The target is a bacterial antibiotic biosynthesis monooxygenase family protein.

Target sequence: MASQIYRVDKFIVPAAAQQEFLARVRSTHALLRSLPGCTQELVLEQTSGPGSYNYVTVLGWADLASIEAAKIAARTLHAQTDFHPQEMFNRLGIQADLGNYQALELSV

Starting nanobody binder, numbered sequentially rather than by an antibody scheme: QLQLVESGGGLVQAGGSMRLSCAASGSFDNYYSGWHRQAPGKQRELVAAILLDETAYDDSVKGRFTISRDNTKNTVYLQMNSLKVEDTAVYYCARGRIVPGGKTYWGQGTQVTVSS

The predicted pose of the binder on its target:
């Protein structure tokens, strides 16, 4: 079974930025979780531990074609709403670590 | 009331071609359209999608299948060339608007059977 694929984005979001950041996550994820091939959607807030990222978002996808369609859909929504993620990150002091991950099957 | 009507499926020999159509009732702007397939005992998988001017394809169909649309007929097509027995599946059309919380609408499915 290939290949549950995950987009995992990690953020350092200053307290003053949280409301605007979460509003944008909500709208983008509302689109993405409705797309065929989305297998999981999580928005996680850090509660404890020494890590520096206070928010993590996770989107699971059934295959690579579904991720490509999702990227196009997200860009389209953002263009329609005149939203530029990097501008928001720069203006609000948000740091982001964006990545795609493949599930590994590790026995026992 | 968006309704999707698929057509064009059937029996075809390996190496042959077939075109699927997905006509929608009602008008829209700004949506994705996709073709998915499900073979017996397998999960439904994305075959091709078209969003505005951009397309995405499953690697197994690249170079053989082409998704296209005719906005004047509100119809999306899947041209399938060089068909293989492994392409045998029920093919479903999906469409939805690119908005937060948008609905995805599915057709009833059309059987494509590729014989050797």
């Amino acid at each position: 079974m290939a290949s549950q694929i995950y987009r995992v984005d990690k953020f350092i979001v200053p307290a003053a930025a949280q409301q605007e950041f979460l509003a944008r996550v909500r709208s983008t994820h509302a689109l993405l979780r409705s797309l065929p091939g989305c297998t999981q959607e999580l928005v996680l807030e850090q509660t404890s531990g020494p890590g520096s990222y206070n928010y993590v978002t996770v989107l699971g996808w059934a295959d690579l074609a579904s991720i490509e369609a999702a990227k196009i859909a997200a860009r389209t929504l953002h263009a329609q709403t005149d939203f530029h993620p990097q501008e928001m990150f720069n203006r609000l002091g948000i740091q982001a670590d964006l990545g795609n991950y493949q599930a590994l099957e590790l026995s026992v | 009331q968006l309704q999707l009507v698929e057509s064009g499926g059937g029996l075809v020999q390996a190496g042959g071609s077939m075109r699927l159509s997905c006509a929608a009732s009602g008008s829209f702007d700004n949506y994705y359209s996709g073709w998915h397939r499900q073979a017996p005992g397998k999960q439904r998988e994305l075959v091709a999608a078209i969003l505005l001017d951009e397309t995405a394809y499953d690697d197994s169909v690249k170079g053989r299948f082409t998704i296209s649309r005719d906005n004047t007929k509100n119809t999306v097509y899947l041209q399938m060339n060089s068909l293989k027995v492994e392409d045998t599946a029920v093919y479903y059309c999906a469409r939805g608007r690119i908005v937060p919380g948008g609905k995805t609408y599915w057709g009833q499915g059309t059987q494509v059977t590729v014989s050797s």

All structures and binding changes here are computed predictions, not measurements.

## Variant 1

Problem: The binder swaps glutamate 54 to tyrosine and glycine 102 to leucine. Glu54 touches target Ile72 and forms a salt bridge with target Arg75; Gly102's backbone hydrogen-bonds to target Ser34. Is this a gain, a loss or neutral?

Solution: A large predicted loss, so the starting design remains the current lead. No reliable binding pose emerges, and either swap could be responsible.

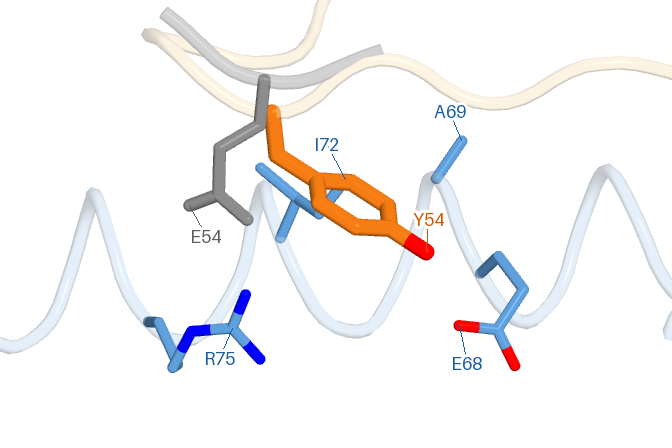
Glutamate 54 (gray) to tyrosine (orange), overlaid on the earlier pose, with target Glu68, Ala69, Ile72 and Arg75 (blue). Each close-up shows one of several predicted models, with close polar atoms joined by dashes; some don't hold up in repeat predictions, and the text doesn't count them.

## Variant 2

Problem: Binder Leu52, in CDR2, rests against target Thr76. Would swapping leucine 52 to asparagine help or hurt binding?

Solution: It is predicted to help, and becomes the current lead. Asn52 only grazes Thr76, and binder Tyr32 loses target Leu35, so the contacts don't explain the gain.

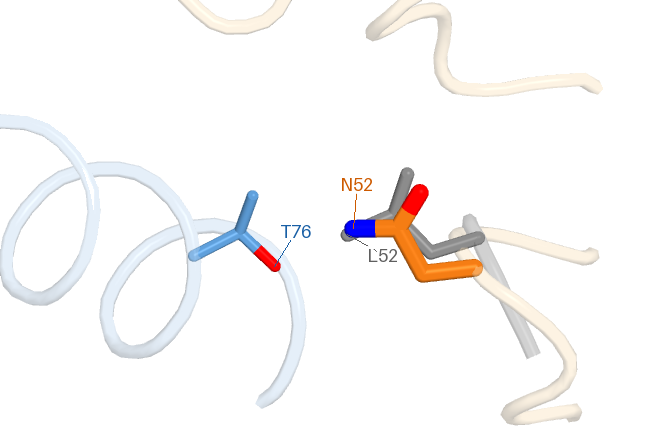
Leucine 52 to asparagine, beside target Thr76.

## Variant 3

Problem: Binder Tyr32, in CDR1, lies against target Pro36. What does tyrosine 32 to glycine do to the complex?

Solution: It greatly weakens predicted binding, leaving no dependable pose. Glycine probably removes useful ring-on-ring packing and loosens the loop.

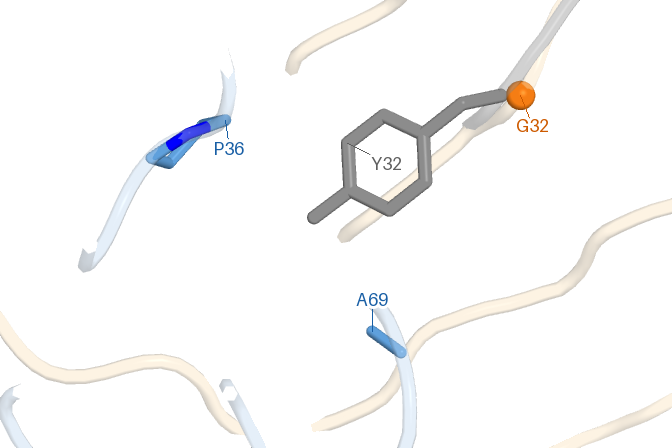
Tyrosine 32 to glycine, overlaid on the earlier pose, with target Pro36 and Ala69.

## Variant 4

Problem: Binder Gly102, in CDR3, bonds to target Ser34 through its backbone. Is glycine 102 to alanine affinity-enhancing, affinity-reducing or neutral?

Solution: Neutral in the prediction, so glycine stays. The bond survives, suggesting that a methyl group fits but adds little.

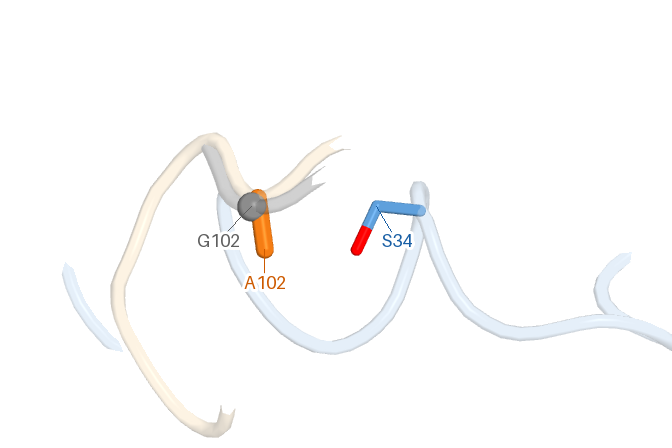
Glycine 102 to alanine, beside target Ser34.

## Variant 5

Problem: Binder Tyr57 grazes target Ala65, and Gly102 bonds to target Ser34. Do tyrosine 57 to aspartate and glycine 102 to arginine make a stronger or weaker binder?

Solution: A weaker one, as modelled. Asp57 still grazes Ala65, but Arg102 loses the Ser34 bond. Hydrogen bonds from binder Asn30 to target Gln80 and binder Gly101 to target Ala30 also vanish. Arginine may displace CDR3, though its effect isn't isolated.

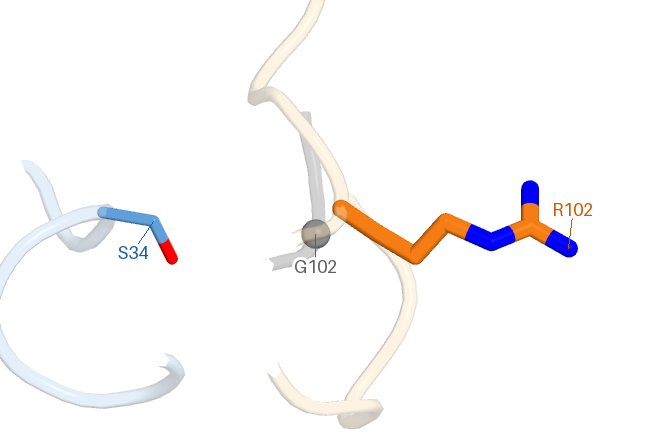
Glycine 102 to arginine, beside target Ser34.

## Variant 6

Problem: Binder Ile98 nestles among target Leu31, Ala73, Thr76 and Leu77, while Val99 brushes both leucines. With isoleucine 98 to tryptophan and valine 99 to leucine, is binding tighter or looser?

Solution: Much looser, by prediction. Trp98 keeps only Ala73 and Thr76, and Leu99 skims target Leu31 and Ser34. Binder Pro100 and Gly101 lose their contacts, and binder Glu45 nears the like-charged target Asp63. Despite some new contacts elsewhere, the added bulk probably unseats CDR3.

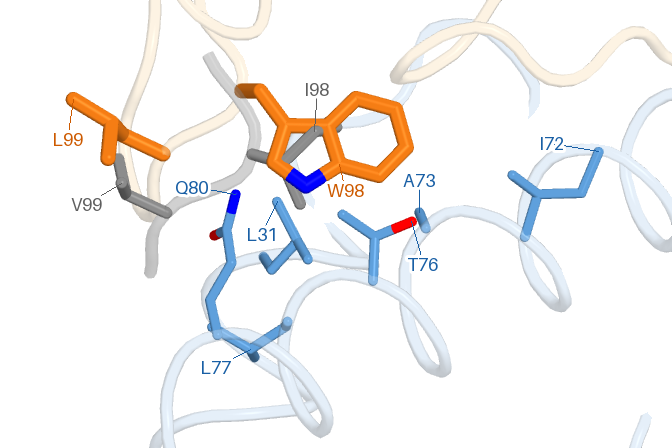
Isoleucine 98 to tryptophan and valine 99 to leucine, with target Leu31, Ala73, Thr76 and Leu77.

## Variant 7

Problem: Binder Glu54, in CDR2, meets target Ile72 and Arg75. Is glutamate 54 to tryptophan a gain, a loss or neutral?

Solution: A large predicted loss. Trp54 still touches Ile72 but cannot form the salt bridge, suggesting that the charge pairing matters most here.

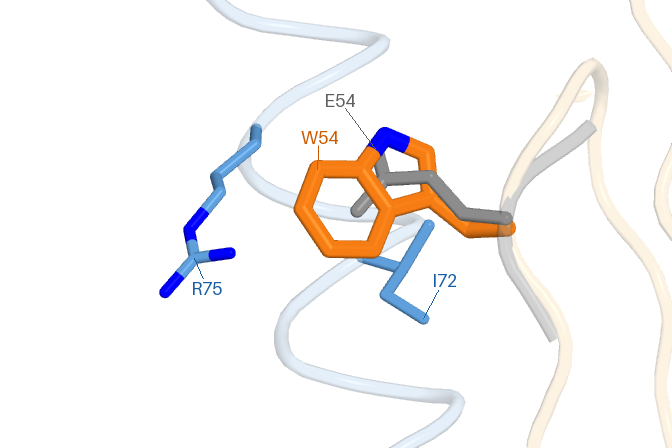
Glutamate 54 to tryptophan, with target Ile72 and Arg75.

## Variant 8

Problem: Binder Asp58 grazes target Ala65; Thr104 hydrogen-bonds to target Ser34's backbone and touches target Pro36. Would aspartate 58 to leucine with threonine 104 to isoleucine help or hurt?

Solution: No real effect is predicted, and neither swap is kept. Leu58 still grazes Ala65, while Ile104 keeps Pro36 without the hydrogen bond. That bond may be dispensable, unless the swaps offset each other.

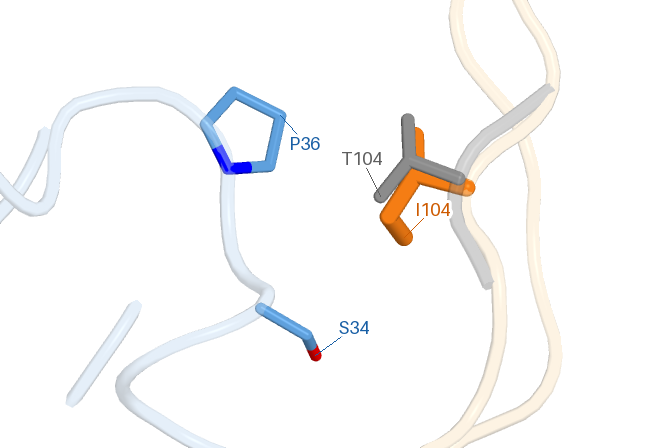
Threonine 104 to isoleucine, with target Ser34 and Pro36.

## Variant 9

Problem: Binder Pro100 sits against target Ser27 and Leu77, and Gly102 bonds to target Ser34. What do proline 100 to leucine and glycine 102 to serine do to the complex?

Solution: They sharply weaken computed binding, and the pose becomes uncertain. Proline and glycine have unusual backbone preferences, so replacing both may distort the loop.

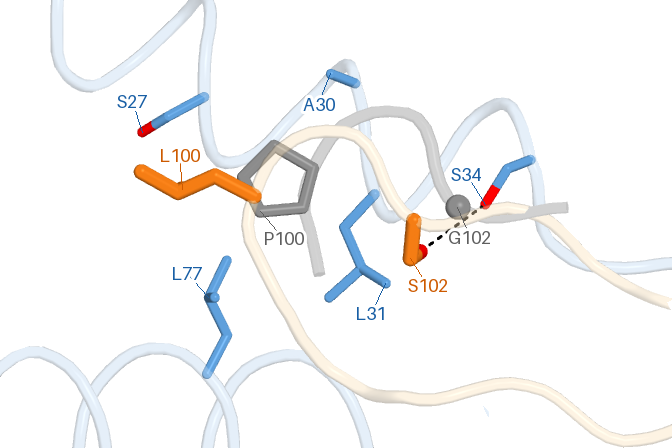
Proline 100 to leucine and glycine 102 to serine, with target Ser27, Ala30, Ser34 and Leu77.

## Variant 10

Problem: Binder Pro100 contacts target Ser27 and Leu77. Does proline 100 to threonine enhance affinity, reduce it or leave it alone?

Solution: It reduces predicted affinity. Thr100 touches Ser27 and hydrogen-bonds to its backbone, but loses Leu77. The bonds to target Ala30 and Gln80 disappear, and binder Glu45 approaches target Asp63. The new bond apparently cannot repay these costs.

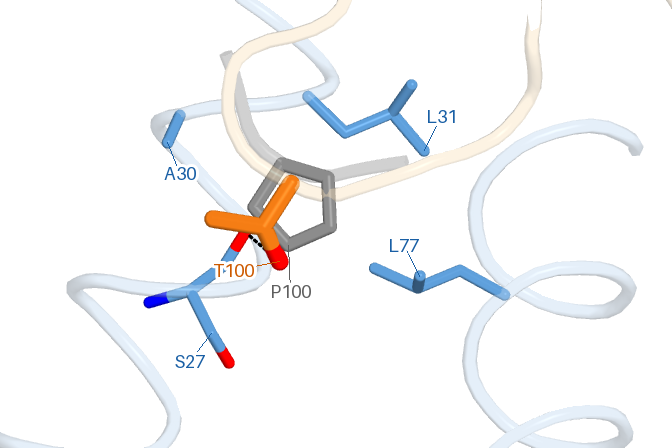
Proline 100 to threonine, with target Ser27, Ala30, Leu31 and Leu77.

## Variant 11

Problem: Binder Thr55 skims target Ile72, and Ile98 sits among target Leu31, Ala73, Thr76 and Leu77. Do threonine 55 to leucine and isoleucine 98 to tyrosine make a stronger or weaker binder?

Solution: A far weaker one is predicted, with no trustworthy pose. An aromatic ring may fit poorly at 98, although the swap at 55 could contribute.

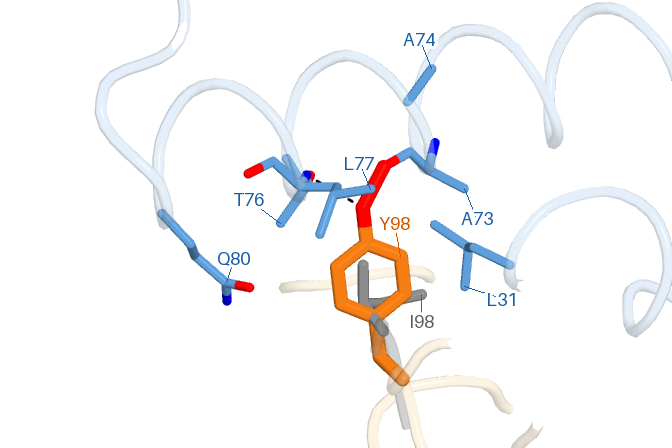
Isoleucine 98 to tyrosine, with target Leu31, Ala73, Thr76 and Leu77.

## Variant 12

Problem: Binder Pro100 leans on target Ser27 and Leu77. With proline 100 to valine, is binding tighter or looser?

Solution: Looser, as computed. Valine keeps both contacts, yet binder Gly101 loses its backbone bond to target Ala30. Proline's ring probably positions its neighbour for that bond.

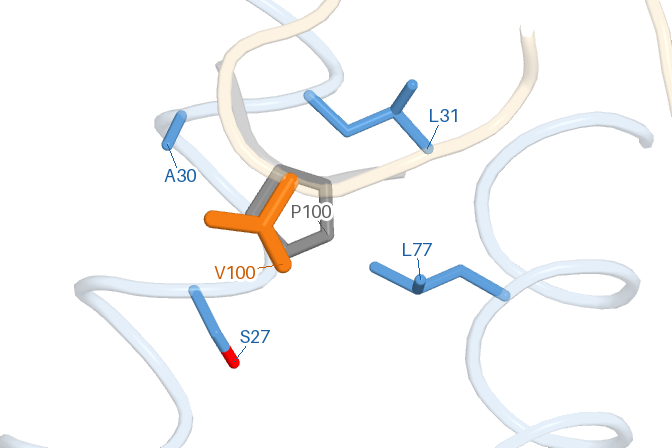
Proline 100 to valine, with target Ser27, Ala30, Leu31 and Leu77.

## Variant 13

Problem: Binder Gly96, in CDR3, makes no consistent target contact. Is glycine 96 to valine a gain, a loss or neutral?

Solution: A predicted gain, and it becomes the current lead. Val96 reaches target Leu35 and Pro36, and binder Tyr32 picks up target Ala69. The added nonpolar packing likely outweighs a new repulsion between binder Asp58 and target Asp63.

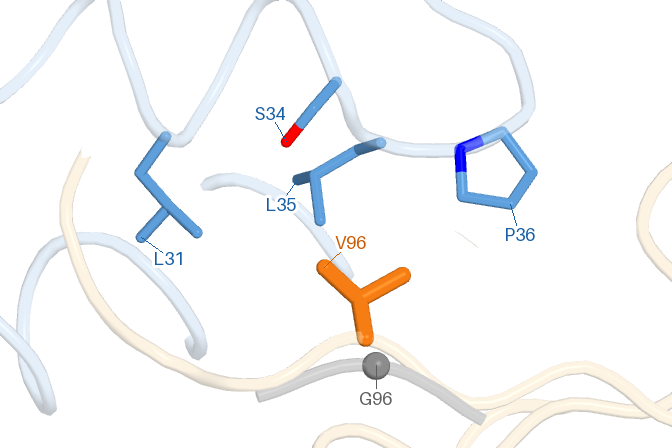
Glycine 96 to valine, with target Leu31, Ser34, Leu35 and Pro36.

## Variant 14

Problem: Binder Phe28 has no lasting target contact; Thr104 bonds to target Ser34 and touches target Pro36. What do phenylalanine 28 to valine and threonine 104 to proline do to the complex?

Solution: They strengthen it in the prediction, and both join the current lead. Val28 makes no lasting contact either, Pro104 rests against Ser34 and Pro36 without the hydrogen bond, and binder Tyr32 releases target Ala69. Proline may stiffen CDR3, but neither swap can be credited alone.

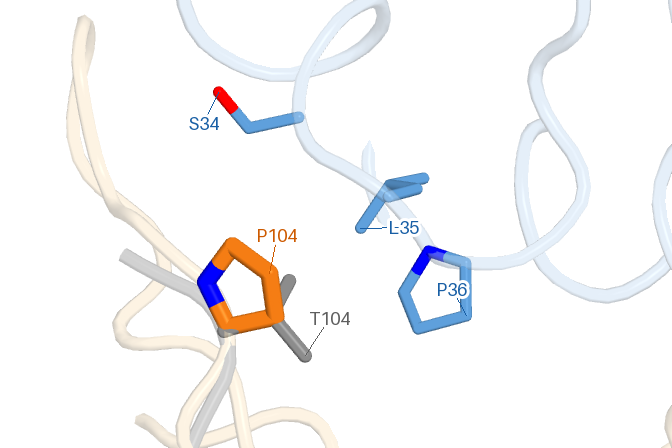
Threonine 104 to proline, with target Ser34, Leu35 and Pro36.

## Variant 15

Problem: Binder Pro100 still contacts target Ser27 and Leu77. Is proline 100 to leucine, by itself, affinity-enhancing, affinity-reducing or neutral?

Solution: Strongly affinity-reducing, as modelled. Leucine keeps both contacts, but binder Gly101 loses target Ala30 and binder Pro104 loses target Ser34. Hydrophobic contact seems no substitute for loop shape.

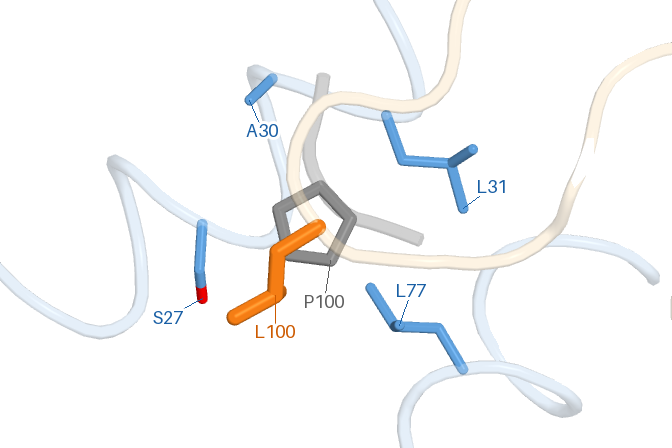
Proline 100 to leucine, with target Ser27, Ala30, Leu31 and Leu77.

## Variant 16

Problem: Binder Arg97 hardly reaches target Leu31. Would arginine 97 to leucine help or hurt?

Solution: No real effect is expected, so arginine stays. Leucine's contact is just as marginal, suggesting that this side chain contributes little.

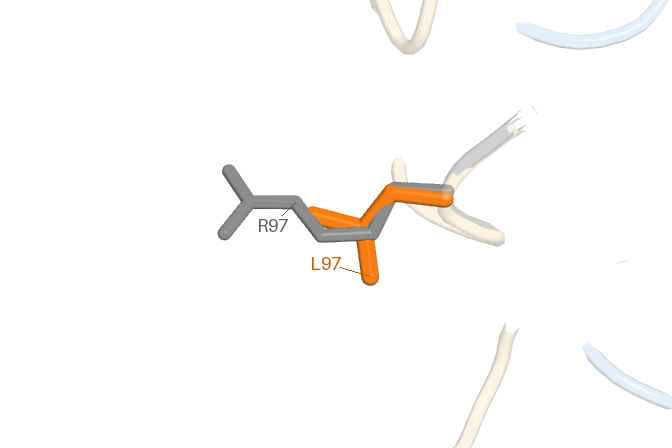
Arginine 97 to leucine, with no target residue near enough to draw.

## Variant 17

Problem: In the current lead, Asn52 now hydrogen-bonds to target Thr76, and Gly102 to target Ser34. Do asparagine 52 to tyrosine and glycine 102 to tyrosine make a stronger or weaker binder?

Solution: A far weaker one, by prediction. Tyr52 trades its hydrogen bond for packing, binder Leu51 loses target Ala73, and Tyr102 keeps the backbone bond. This hints at crowding in CDR2, without clearing the swap at 102.

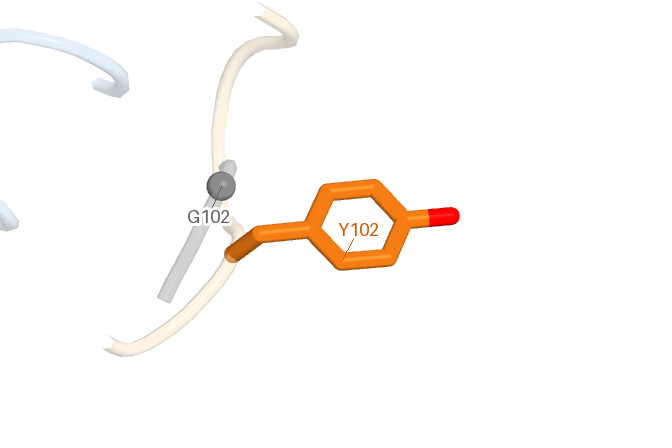
Glycine 102 to tyrosine, with no target residue near enough to draw.

## Variant 18

Problem: Binder Pro100 touches target Ser27 and Leu77, and Gly102 bonds to target Ser34. With proline 100 to glutamine and glycine 102 to threonine, is binding tighter or looser?

Solution: Looser, in the prediction. Gln100 keeps only Ser27, and Thr102 merely brushes target Ala30, Leu31 and Ser34. Binder Gly101 loses its Ala30 bond and binder Pro104 leaves Ser34, again suggesting a reshaped loop.

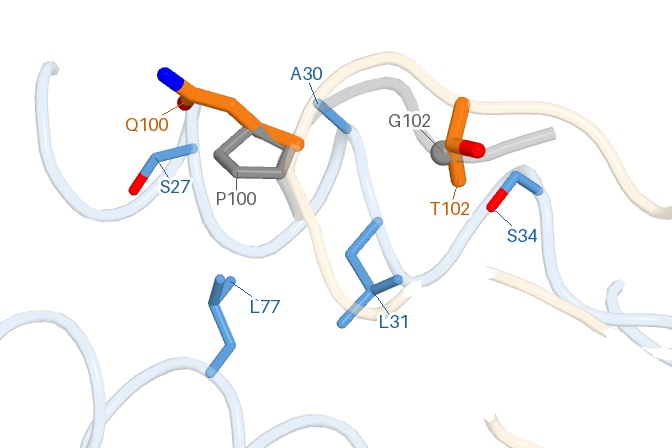
Proline 100 to glutamine and glycine 102 to threonine, with target Ser27, Ala30, Ser34 and Leu77.

## What this target wants

The best design is variant 14, predicted to bind far better than the start. It carries phenylalanine 28 to valine, leucine 52 to asparagine, glycine 96 to valine and threonine 104 to proline.

Final sequence: QLQLVESGGGLVQAGGSMRLSCAASGSVDNYYSGWHRQAPGKQRELVAAILNDETAYDDSVKGRFTISRDNTKNTVYLQMNSLKVEDTAVYYCARVRIVPGGKPYWGQGTQVTVSS

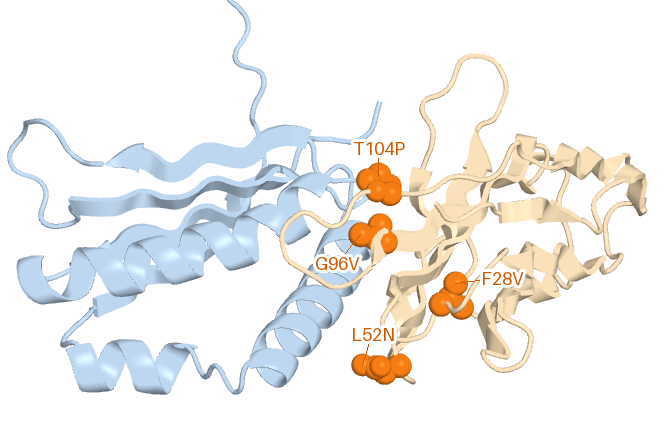
The final complex, with the target pale blue, the binder pale orange and the changed side chains as orange spheres.

The predictions favor compact nonpolar side chains in CDR3: Ile98 against the target's helices, Val96 on target Leu35, and Pro100 apparently holding Gly101 in reach of target Ala30. Glycine or alanine suits position 102. Binder Tyr32, His36, Pro104 and Trp106 surround target Pro36 with rings.

In CDR2, they favor acidic Glu54 opposite target Arg75, small polar Asn52 beside target Thr76, and nonpolar Leu51 against target Ile72 and Ala73.

They disfavor replacing binder Pro100, stripping Tyr32 of its side chain or trading Glu54 for an aromatic. Aromatics at 98 and anything larger than alanine at 102 also look risky, though that evidence comes only from paired swaps.